The target is a phosphate transport regulator from Bacteroidota.

Target sequence: MILQKLKSWILPKEINFFNALVQQSLQTQYIIEALGNFYVGNTPKNQDALLGLIAGAKKSYSANLKELNATFITPIDKEAISREHNQLYWVTLSVKHLMVEIDTYQIYNLIEYSKLFDLLQQQMEQLTEGFKKLEAKQYEDVLKNIDQIIHLGNDLIKAYANALALLFKEQDMPHVLMHKEILSQLKEISKRIHICANLLEDIIFKIN

Starting nanobody, numbered sequentially along its chain: EVQLVESGGGLVQAGGSLRLSCVASGIGASVDGMAWYRQPPGNERDWVATIIVKFKYYADSVKGRFTVSRDNAKNTLYLQMNSLEPEDTATYYCWDIKKNIWGQGTLVTVSS

Predicted starting complex, target first:
């Protein structure tokens, strides 16, 4: 009887909290897609569009934390949910940091690193699917998405190492140093996505 | 596989309104993450507006005048343009952010 009353009070809010993770993950996914399309694809460069997406993600992050703090009963501890929102926002921040560097270095495209951008997009897509399955209570299927994120991250490390090896053969040292920093920031984005996957796995264990 | 087709462009007097449409068709078509761009004559494409599910973003030059929206049942993206000015003259394109697919564009001409 108490569990049924708690479930009726929590169920709409439980759906809201996991749906909020799905929605923030979708925003983050579109930021990663737009990043690749802006610097690798033939999409006209327009910083305002990408900065607008990033600002929107900050608004969503702040609103999600406020709603979480205003709630007395949650399906799992609030810290697990808030850490996930925070790390999703750090993925967004790492994109912003990369944009600042690319603009400062006056680099107009990164098509030579298209495989790294493609792997980031795949990792982020898998993370969003993991959150959707969490909301749908398909917990065993979430673990498959987490495994895929890790596998794609390993592929990104290989692509990163290969890109560095080619870069170190060049003799223009300012170019080498600028591109090494850019590659490091792409790897950082992948690391942030991996952290989100680890936190998602922790949520799955807490539900069990 | 997915195609985007813009429509609704035309000639309008300054201060007027137009509504543009972008229909997504083909297997896997959706309008969940879409943007509008415009290319003024002799210039590069400029960002106008973006819609991601519930989230809407606008360039400063169109805030308060333009509204982006979508109809999932029709796989259609809209751009409502009010208080049009001659500087809004451009070819308007829709863009699927995730699939990186562009429409063919629709011309909007705003006369004085």
């Amino acid at each position: 009887m108490i569990l049924q009353k708690l479930k009726s009070w929590i169920l709409p809010k439980e759906i809201n909290f996991f749906n909020a993770l799905v929605q923030q993950s979708l925003q983050t996914q579109y930021i990663i897609e737009a990043l690749g399309n802006f610097y690798v694809g033939n999409t006209p460069k327009n910083q305002d569009a990408l900065l607008g997406l990033i600002a929107g993600a900050k608004k969503s992050y702040s609103a999600n934390l406020k709603e979480l703090n205003a709630t007395f009963i949650t399906p799992i501890d609030k810290e697990a949910i808030s850490r996930e929102h925070n790390q999703l926002y750090w993925v967004t921040l790492s994109v912003k940091h990369l944009m600042v560097e690319i603009d400062t270095y006056q680099i107009y495209n990164l098509i030579e690193y298209s495989k790294l951008f493609d792997l980031l997009q795949q990792q982020m897509e898998q993370l969003t699917e993991g959150f959707k399955k969490l909301e749908a209570k398909q917990y065993e299927d979430v673990l498959k998405n987490i495994d895929q994120i890790i596998h794609l991250g390993n592929d990104l490390i290989k692509a990163y190492a290969n890109a560095l090896a080619l870069l170190f053969k060049e003799q223009d040292m300012p170019h080498v140093l600028m591109h090494k920093e850019i590659l490091s920031q792409l790897k950082e984005i992948s690391k942030r996505i991996h952290i989100c996957a680890n936190l998602l796995e922790d949520i799955i264990f807490k539900i069990n | 596989e997915v195609q985007l087709v813009e429509s609704g462009g035309g000639l309008v007097q300054a201060g007027g309104s137009l509504r543009l449409s972008c229909v997504a068709s083909g297997i896997g078509a959706s309008v969940d993450g879409m943007a509008w761009y415009r290319q003024p004559p002799g210039n590069e494409r400029d960002w106008v507006a973006t819609i991601i599910v519930k989230f809407k973003y606008y360039a400063d030059s169109v805030k308060g005048r333009f509204t982006v929206s979508r109809d999932n049942a029709k796989n259609t993206l809209y751009l409502q343009m009010n208080s049009l000015e001659p500087e809004d003259t451009a070819t308007y394109y829709c863009w699927d952010i995730k699939k990186n697919i562009w429409g063919q564009g629709t011309l909007v001409t705003v006369s004085s």

All structures and binding effects here come from computation, not from experiment.

Q: The starting nanobody is the first reference, the design to beat. Its G33, in CDR1, only grazes target Y30, and F55, in CDR2, packs against target Q27. What does G33M/F55L do?

A: The mutant is predicted to bind far worse and cannot be placed reliably on the target. Methionine may need room that glycine leaves empty, or leucine may be a poor substitute for a flat ring.

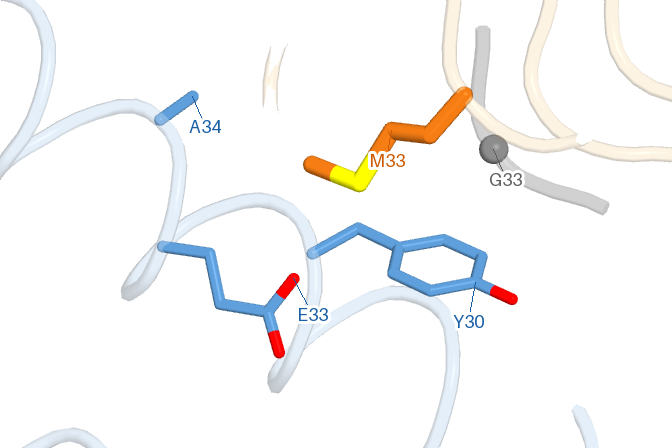
G33M near target Y30, E33 and A34, with the old side chain in gray, the new one in orange and target residues in blue. Here and below, any dashes link polar atoms that lie close in one sampled model; the discussion ignores those that don't recur across predictions.

Q: Binder D32 in CDR1 brushes target Y30, F55 rests on target Q27, and W95 in CDR3 lies against target N37 and T43. How does D32V/F55S/W95Y fare?

A: The modelled interaction gets much weaker, and no dependable pose emerges. Serine gives up most of the packing surface at binder position 55, but any of the three changes could be responsible.

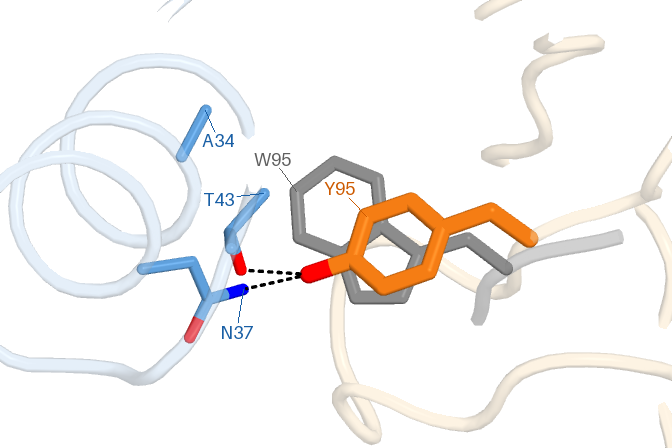
W95Y beside target A34, N37 and T43.

Q: In the binder's CDR2, I52 sits against target Y30 and L53, and F55 against target Q27. What if both become leucine, in I52L/F55L?

A: This is predicted to destabilize the complex severely, leaving its arrangement uncertain. Both positions stay hydrophobic, which suggests that side-chain shape matters here as well as greasiness.

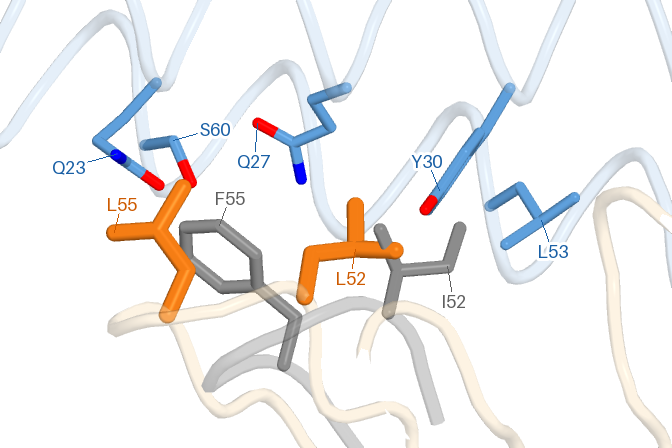
I52L/F55L with target Q23, Q27, Y30, L53 and S60.

Q: Binder Y57, in CDR2, hydrogen-bonds to target Q27 and lies across target G52, L53 and G56. Binder D32 skims target Y30, and I52 meets target Y30 and L53. What comes of D32R/I52W/Y57L?

A: Predicted binding falls sharply, with no trustworthy placement. Leucine cannot make tyrosine's hydrogen bond or lie as flat over the glycines of a helix. The bulky tryptophan and the reversed charge at binder position 32 may also contribute.

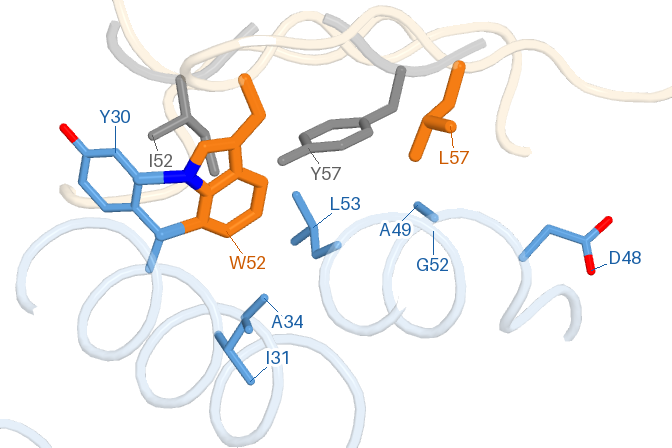
I52W and Y57L near target Y30, A49, G52 and L53.

Q: Binder I52 leans on target Y30 and L53. What happens when I52V alone removes a methyl group?

A: The mutant is predicted to bind better and becomes the reference. Valine keeps the same partners, while binder W95 gains contact with target F38. A smaller side chain that is still branched close to the backbone may let the surfaces settle together more comfortably.

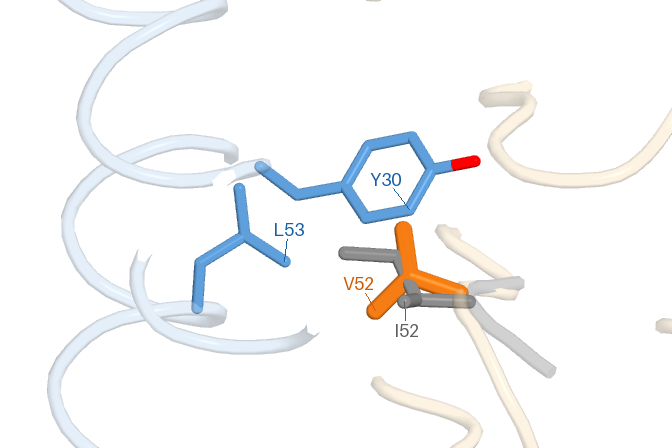
I52V against target Y30 and L53.

Q: Neither S30 in the binder's CDR1 nor K54 in its CDR2 touches the target consistently. Does S30N/K54I make a difference?

A: The modelled interaction gets weaker, so the reference stays. The new asparagine finds no steady partner, and I54 only just reaches target Q23. Binder Y37, in the framework, picks up target N46, but binder V52 loses target L53. These contacts do not reveal which change is costly.

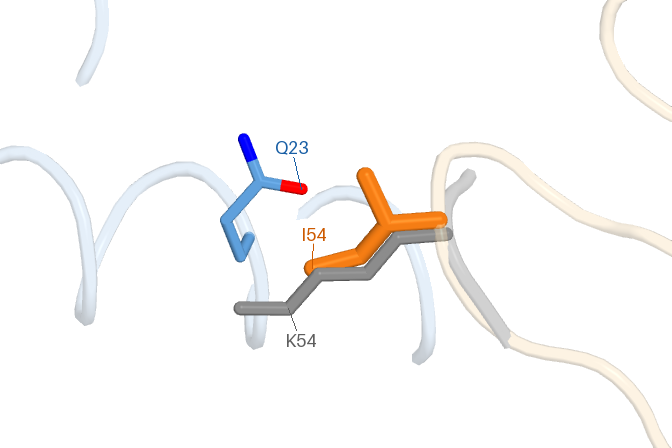
K54I near target Q23.

Q: Binder V53, in CDR2, contacts target L26. Binder I97, in CDR3, packs against target Y30 and A34, and its backbone hydrogen-bonds to target N37. What is the effect of V53A/I97L?

A: The pair is predicted to destabilize the complex and is dropped. A53 still reaches target L26, whereas L97 keeps the backbone bond but loses the packing. Binder K54 and F55 gain target Q23, and the backbone of binder K98 bonds to target N37. Meanwhile, binder R45 leaves target P44, and binder W95 leaves target N37 and T43. Leucine's different branching may unseat CDR3, though the changes are not tested separately.

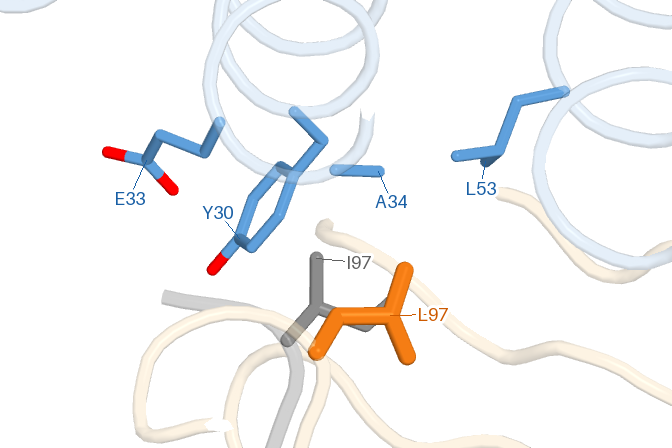
I97L beside target Y30, E33, A34 and L53.

Q: Binder T50, in CDR2, lightly touches target A49 and L53, and K98, in CDR3, lies along target Y30 and E33. How do the aromatic side chains of T50W/K98F fare?

A: The mutant is predicted to bind much worse. Yet W50 packs against target F38, A49 and L53 and hydrogen-bonds to the A49 backbone, while F98 covers target L26, Q29, Y30 and E33. The contacts alone do not explain the loss. The rings may fit with strain, or removing a positive charge beside target E33 may hurt.

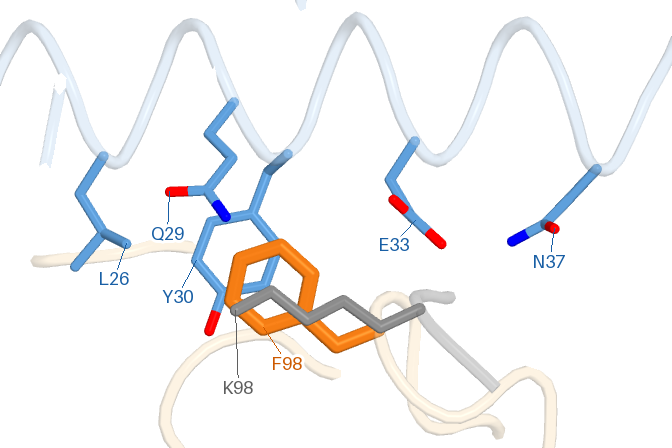
K98F with target L26, Q29, Y30, E33 and N37.

Q: Binder V53 meets target L26, F55 meets target Q27, and I97 engages target Y30, A34 and N37. Where does V53L/F55N/I97V lead?

A: To a far weaker modelled interaction. Binder L53 reaches target Y30 as well as L26, and V97 retains isoleucine's contacts. N55 trades packing on target Q27 for a hydrogen bond to target S60. The lost ring is a plausible cause, as is crowding from the larger residue at binder position 53.

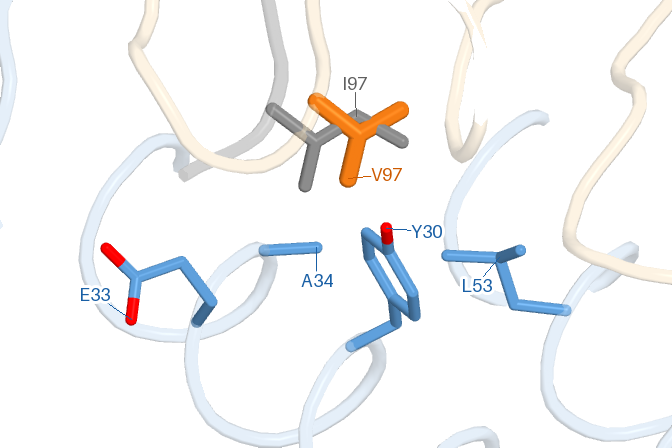
I97V beside target Y30, E33, A34 and L53.

Q: Binder V52 touches target Y30 and L53, Y57 bonds to target Q27 and covers target G52, L53 and G56, and W95 contacts target N37, F38 and T43. What does V52Y/Y57I/W95A do?

A: It is predicted to destabilize the complex greatly, and the binder has no well-defined position. The mutant removes aromatic rings from separate parts of the interface and puts one where a small valine serves well. Any of these could spoil the fit.

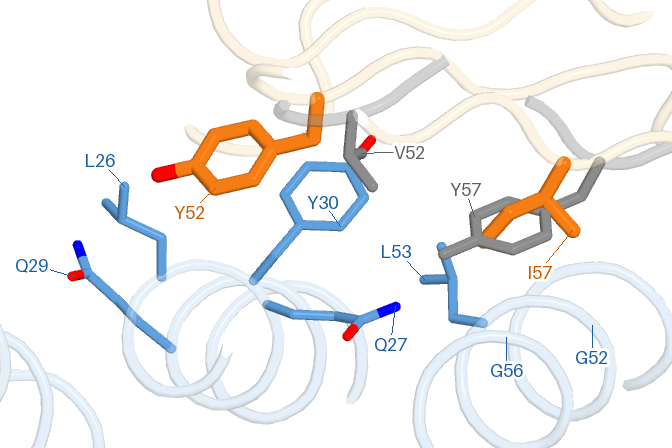
V52Y and Y57I among target Q27, Y30, G52, L53 and G56.

Q: Binder F55 lies on target Q27, while I97 rests on target Y30 and A34 with its backbone bonded to target N37. What about F55S/I97L?

A: The mutant is predicted to bind far worse, with no convincing pose. Each change has already appeared in an unfavorable combination, which adds to the suspicion that the original shapes matter without showing which matters more.

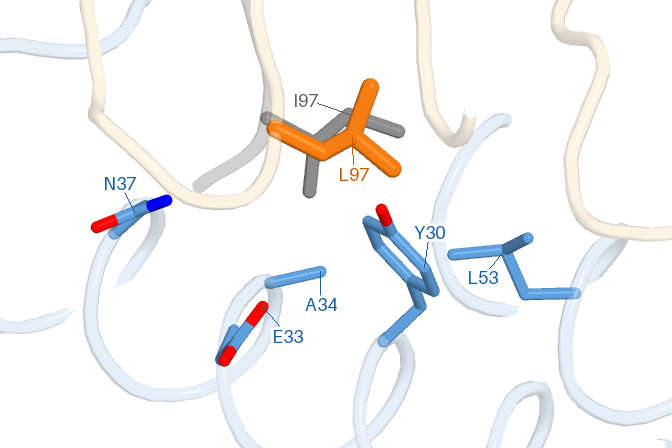
I97L near target Y30, A34, N37 and L53.

Q: In the current reference, the backbone of binder G33 hydrogen-bonds to target Y30, and F55 still contacts target Q27. How does G33L/F55L compare?

A: The modelled interaction weakens drastically, and the placement is unreliable. A backbone so close to target Y30 may leave little room for a side chain, although the loss of F55 again clouds the interpretation.

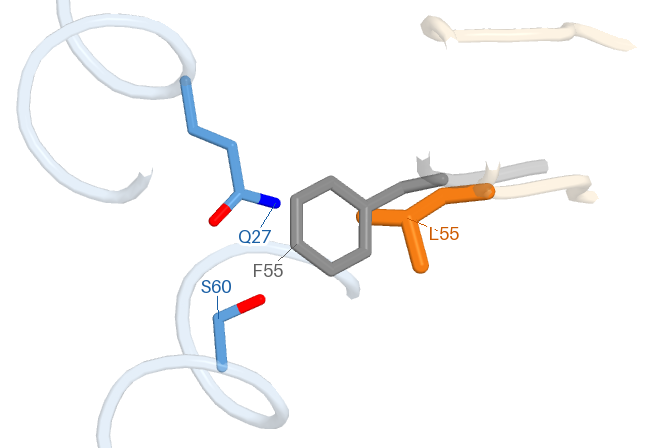
F55L with target Q27 and S60.

Q: Binder N100, in CDR3, packs against target N37 and hydrogen-bonds to target T43, while G33 bonds through its backbone to target Y30. What follows from G33R/N100W?

A: The mutant is predicted to bind much worse and adopts no credible pose. This time F55 is intact, so the likely trouble is bulk, either beside target Y30 or near the target loop that carries T43.

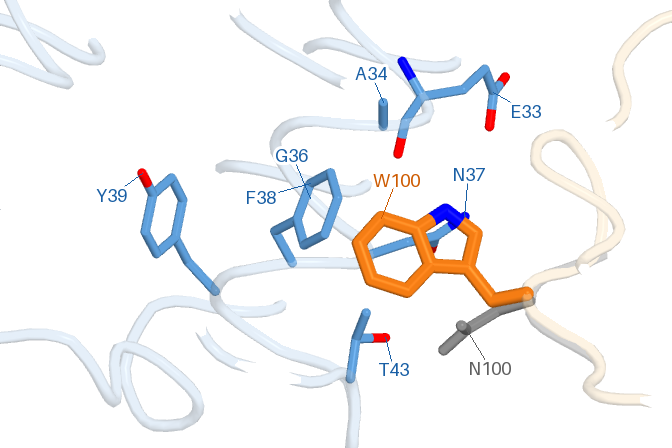
N100W near target N37, F38 and T43, with the mutant superimposed on the reference's pose.

Q: Binder V53 packs against target L26, and its neighbor K54 has no lasting contact. What does V53G/K54I bring?

A: It is predicted to stabilize the complex, and this mutant becomes the reference. G53 only grazes target Q23 and L26, but I54 now packs against Q23 and bonds to it through the backbone. Binder V52 gains target L26, F55 gains target Q23, and K98 forms a salt bridge with target E125, although W95 loses target N37. K54I did not yield a predicted gain alongside S30N, so context seems to matter. Glycine may let CDR2 move closer to the helix.

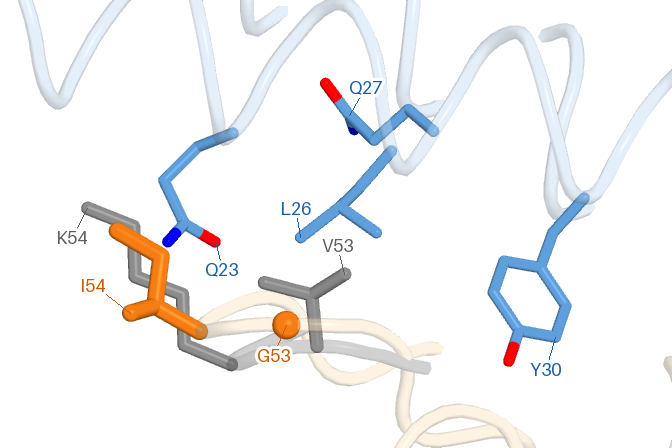
V53G/K54I with target Q23, L26, Q27 and Y30.

Q: Binder I97 contacts target Y30 and A34, N100 hydrogen-bonds to target T43, and both engage target N37. What is the result of I97L/N100D?

A: The modelled interaction gets far weaker. L97 keeps target Y30 and the backbone bond to N37 but loses A34. D100 stays against target N37 without the bond to T43. Leucine again seems to fit less well, and aspartate may add the cost of an unpaired charge.

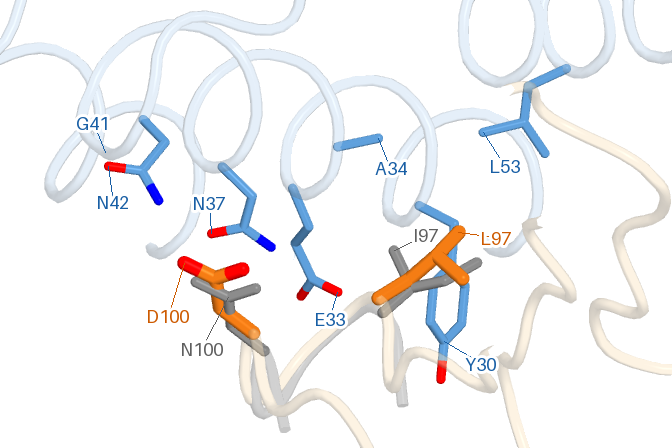
I97L/N100D near target Y30, A34, N37 and N42.

Q: Binder G53 skims target Q23 and L26, W95 packs against target F38 and T43, and N100 touches target N37 and bonds to T43. How does G53A/W95Y/N100T fare?

A: The mutant is predicted to bind better and takes over as the reference. A53 packs against target L26, Y95 hydrogen-bonds to target N37, and T100 barely reaches N37. Binder Y37 gains target P44, while V52 loses target L26 and L53. Tyrosine's hydroxyl suits an asparagine partner, and alanine restores packing with little bulk. Both appeared earlier in unfavorable combinations, however, and the credit belongs to the three changes together.

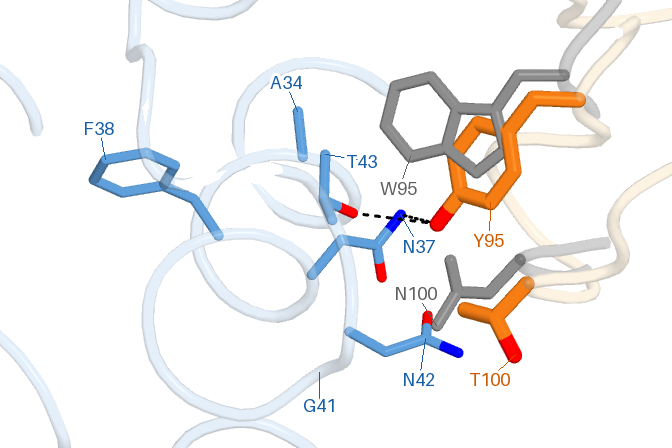
W95Y and N100T beside target N37, F38, N42 and T43.

Q: Binder A53 rests on target L26, and I54 both packs against target Q23 and bonds to it through the backbone. What does A53D/I54E do?

A: It is predicted to destabilize the complex severely, with no reliable pose, so the reference stands. Adjacent negative charges would probably be costly to shield from water near a leucine and an uncharged glutamine.

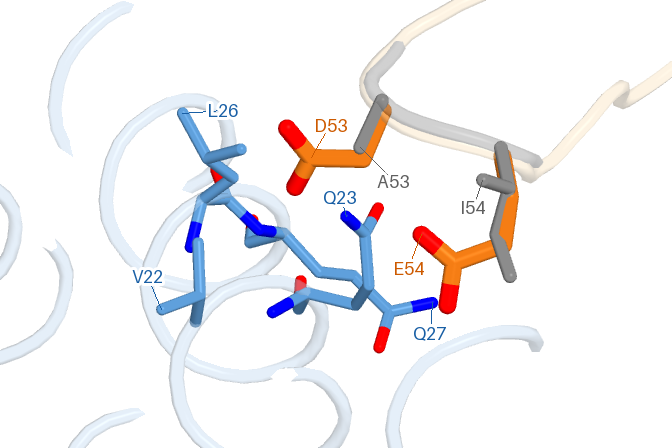
A53D/I54E near target V22, Q23, L26 and Q27, with the mutant superimposed on the reference's pose.

The best design overall carries I52V/V53A/K54I/W95Y/N100T relative to the start. It is predicted to bind far better than the starting nanobody, and its interface is modelled with confidence.

Final sequence: EVQLVESGGGLVQAGGSLRLSCVASGIGASVDGMAWYRQPPGNERDWVATIVAIFKYYADSVKGRFTVSRDNAKNTLYLQMNSLEPEDTATYYCYDIKKTIWGQGTLVTVSS

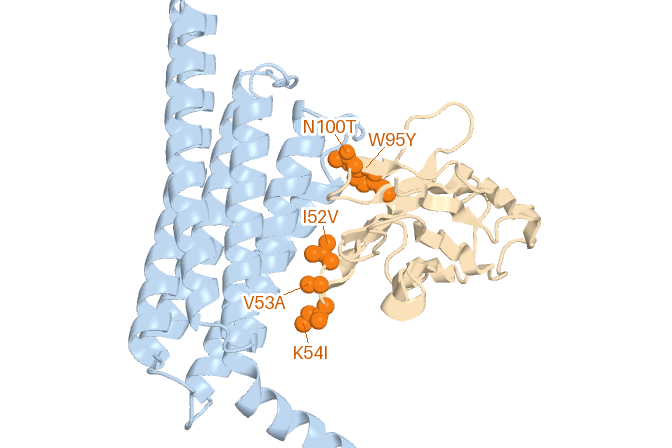
The final complex, with the target in pale blue, the binder in pale orange and side chains that differ from the start as orange spheres.

The predictions favor a close, compact fit along the target helix from Q23 to N37. Around target Y30 and L26, they prefer small binder residues: glycine at 33, valine at 52, and alanine or glycine at 53. Beside these, binder I54 meets target Q23, F55 covers target Q23, Q27 and S60, and Y57 bonds to target Q27 while lying over target G52, L53 and G56.

In CDR3, the favored design places isoleucine at 97 against target Y30, with its backbone and Y95 both hydrogen-bonded to target N37. Binder K98 supplies a positive charge near target E33 and E125, and a small neutral threonine is tolerated at 100. The framework completes the interface, with binder Y37, R45 and W102 on target P44, and binder W47 on target D48 and A49.

The predictions disfavor mutants that replace binder F55, Y57 or I97, add bulk at 33 or 52, put large rings at 50, 98 or 100, or introduce acidic residues at 53, 54 or 100. These warnings all come from combined changes, so they are less certain for any single position than the predicted benefit of I52V, which was tested alone.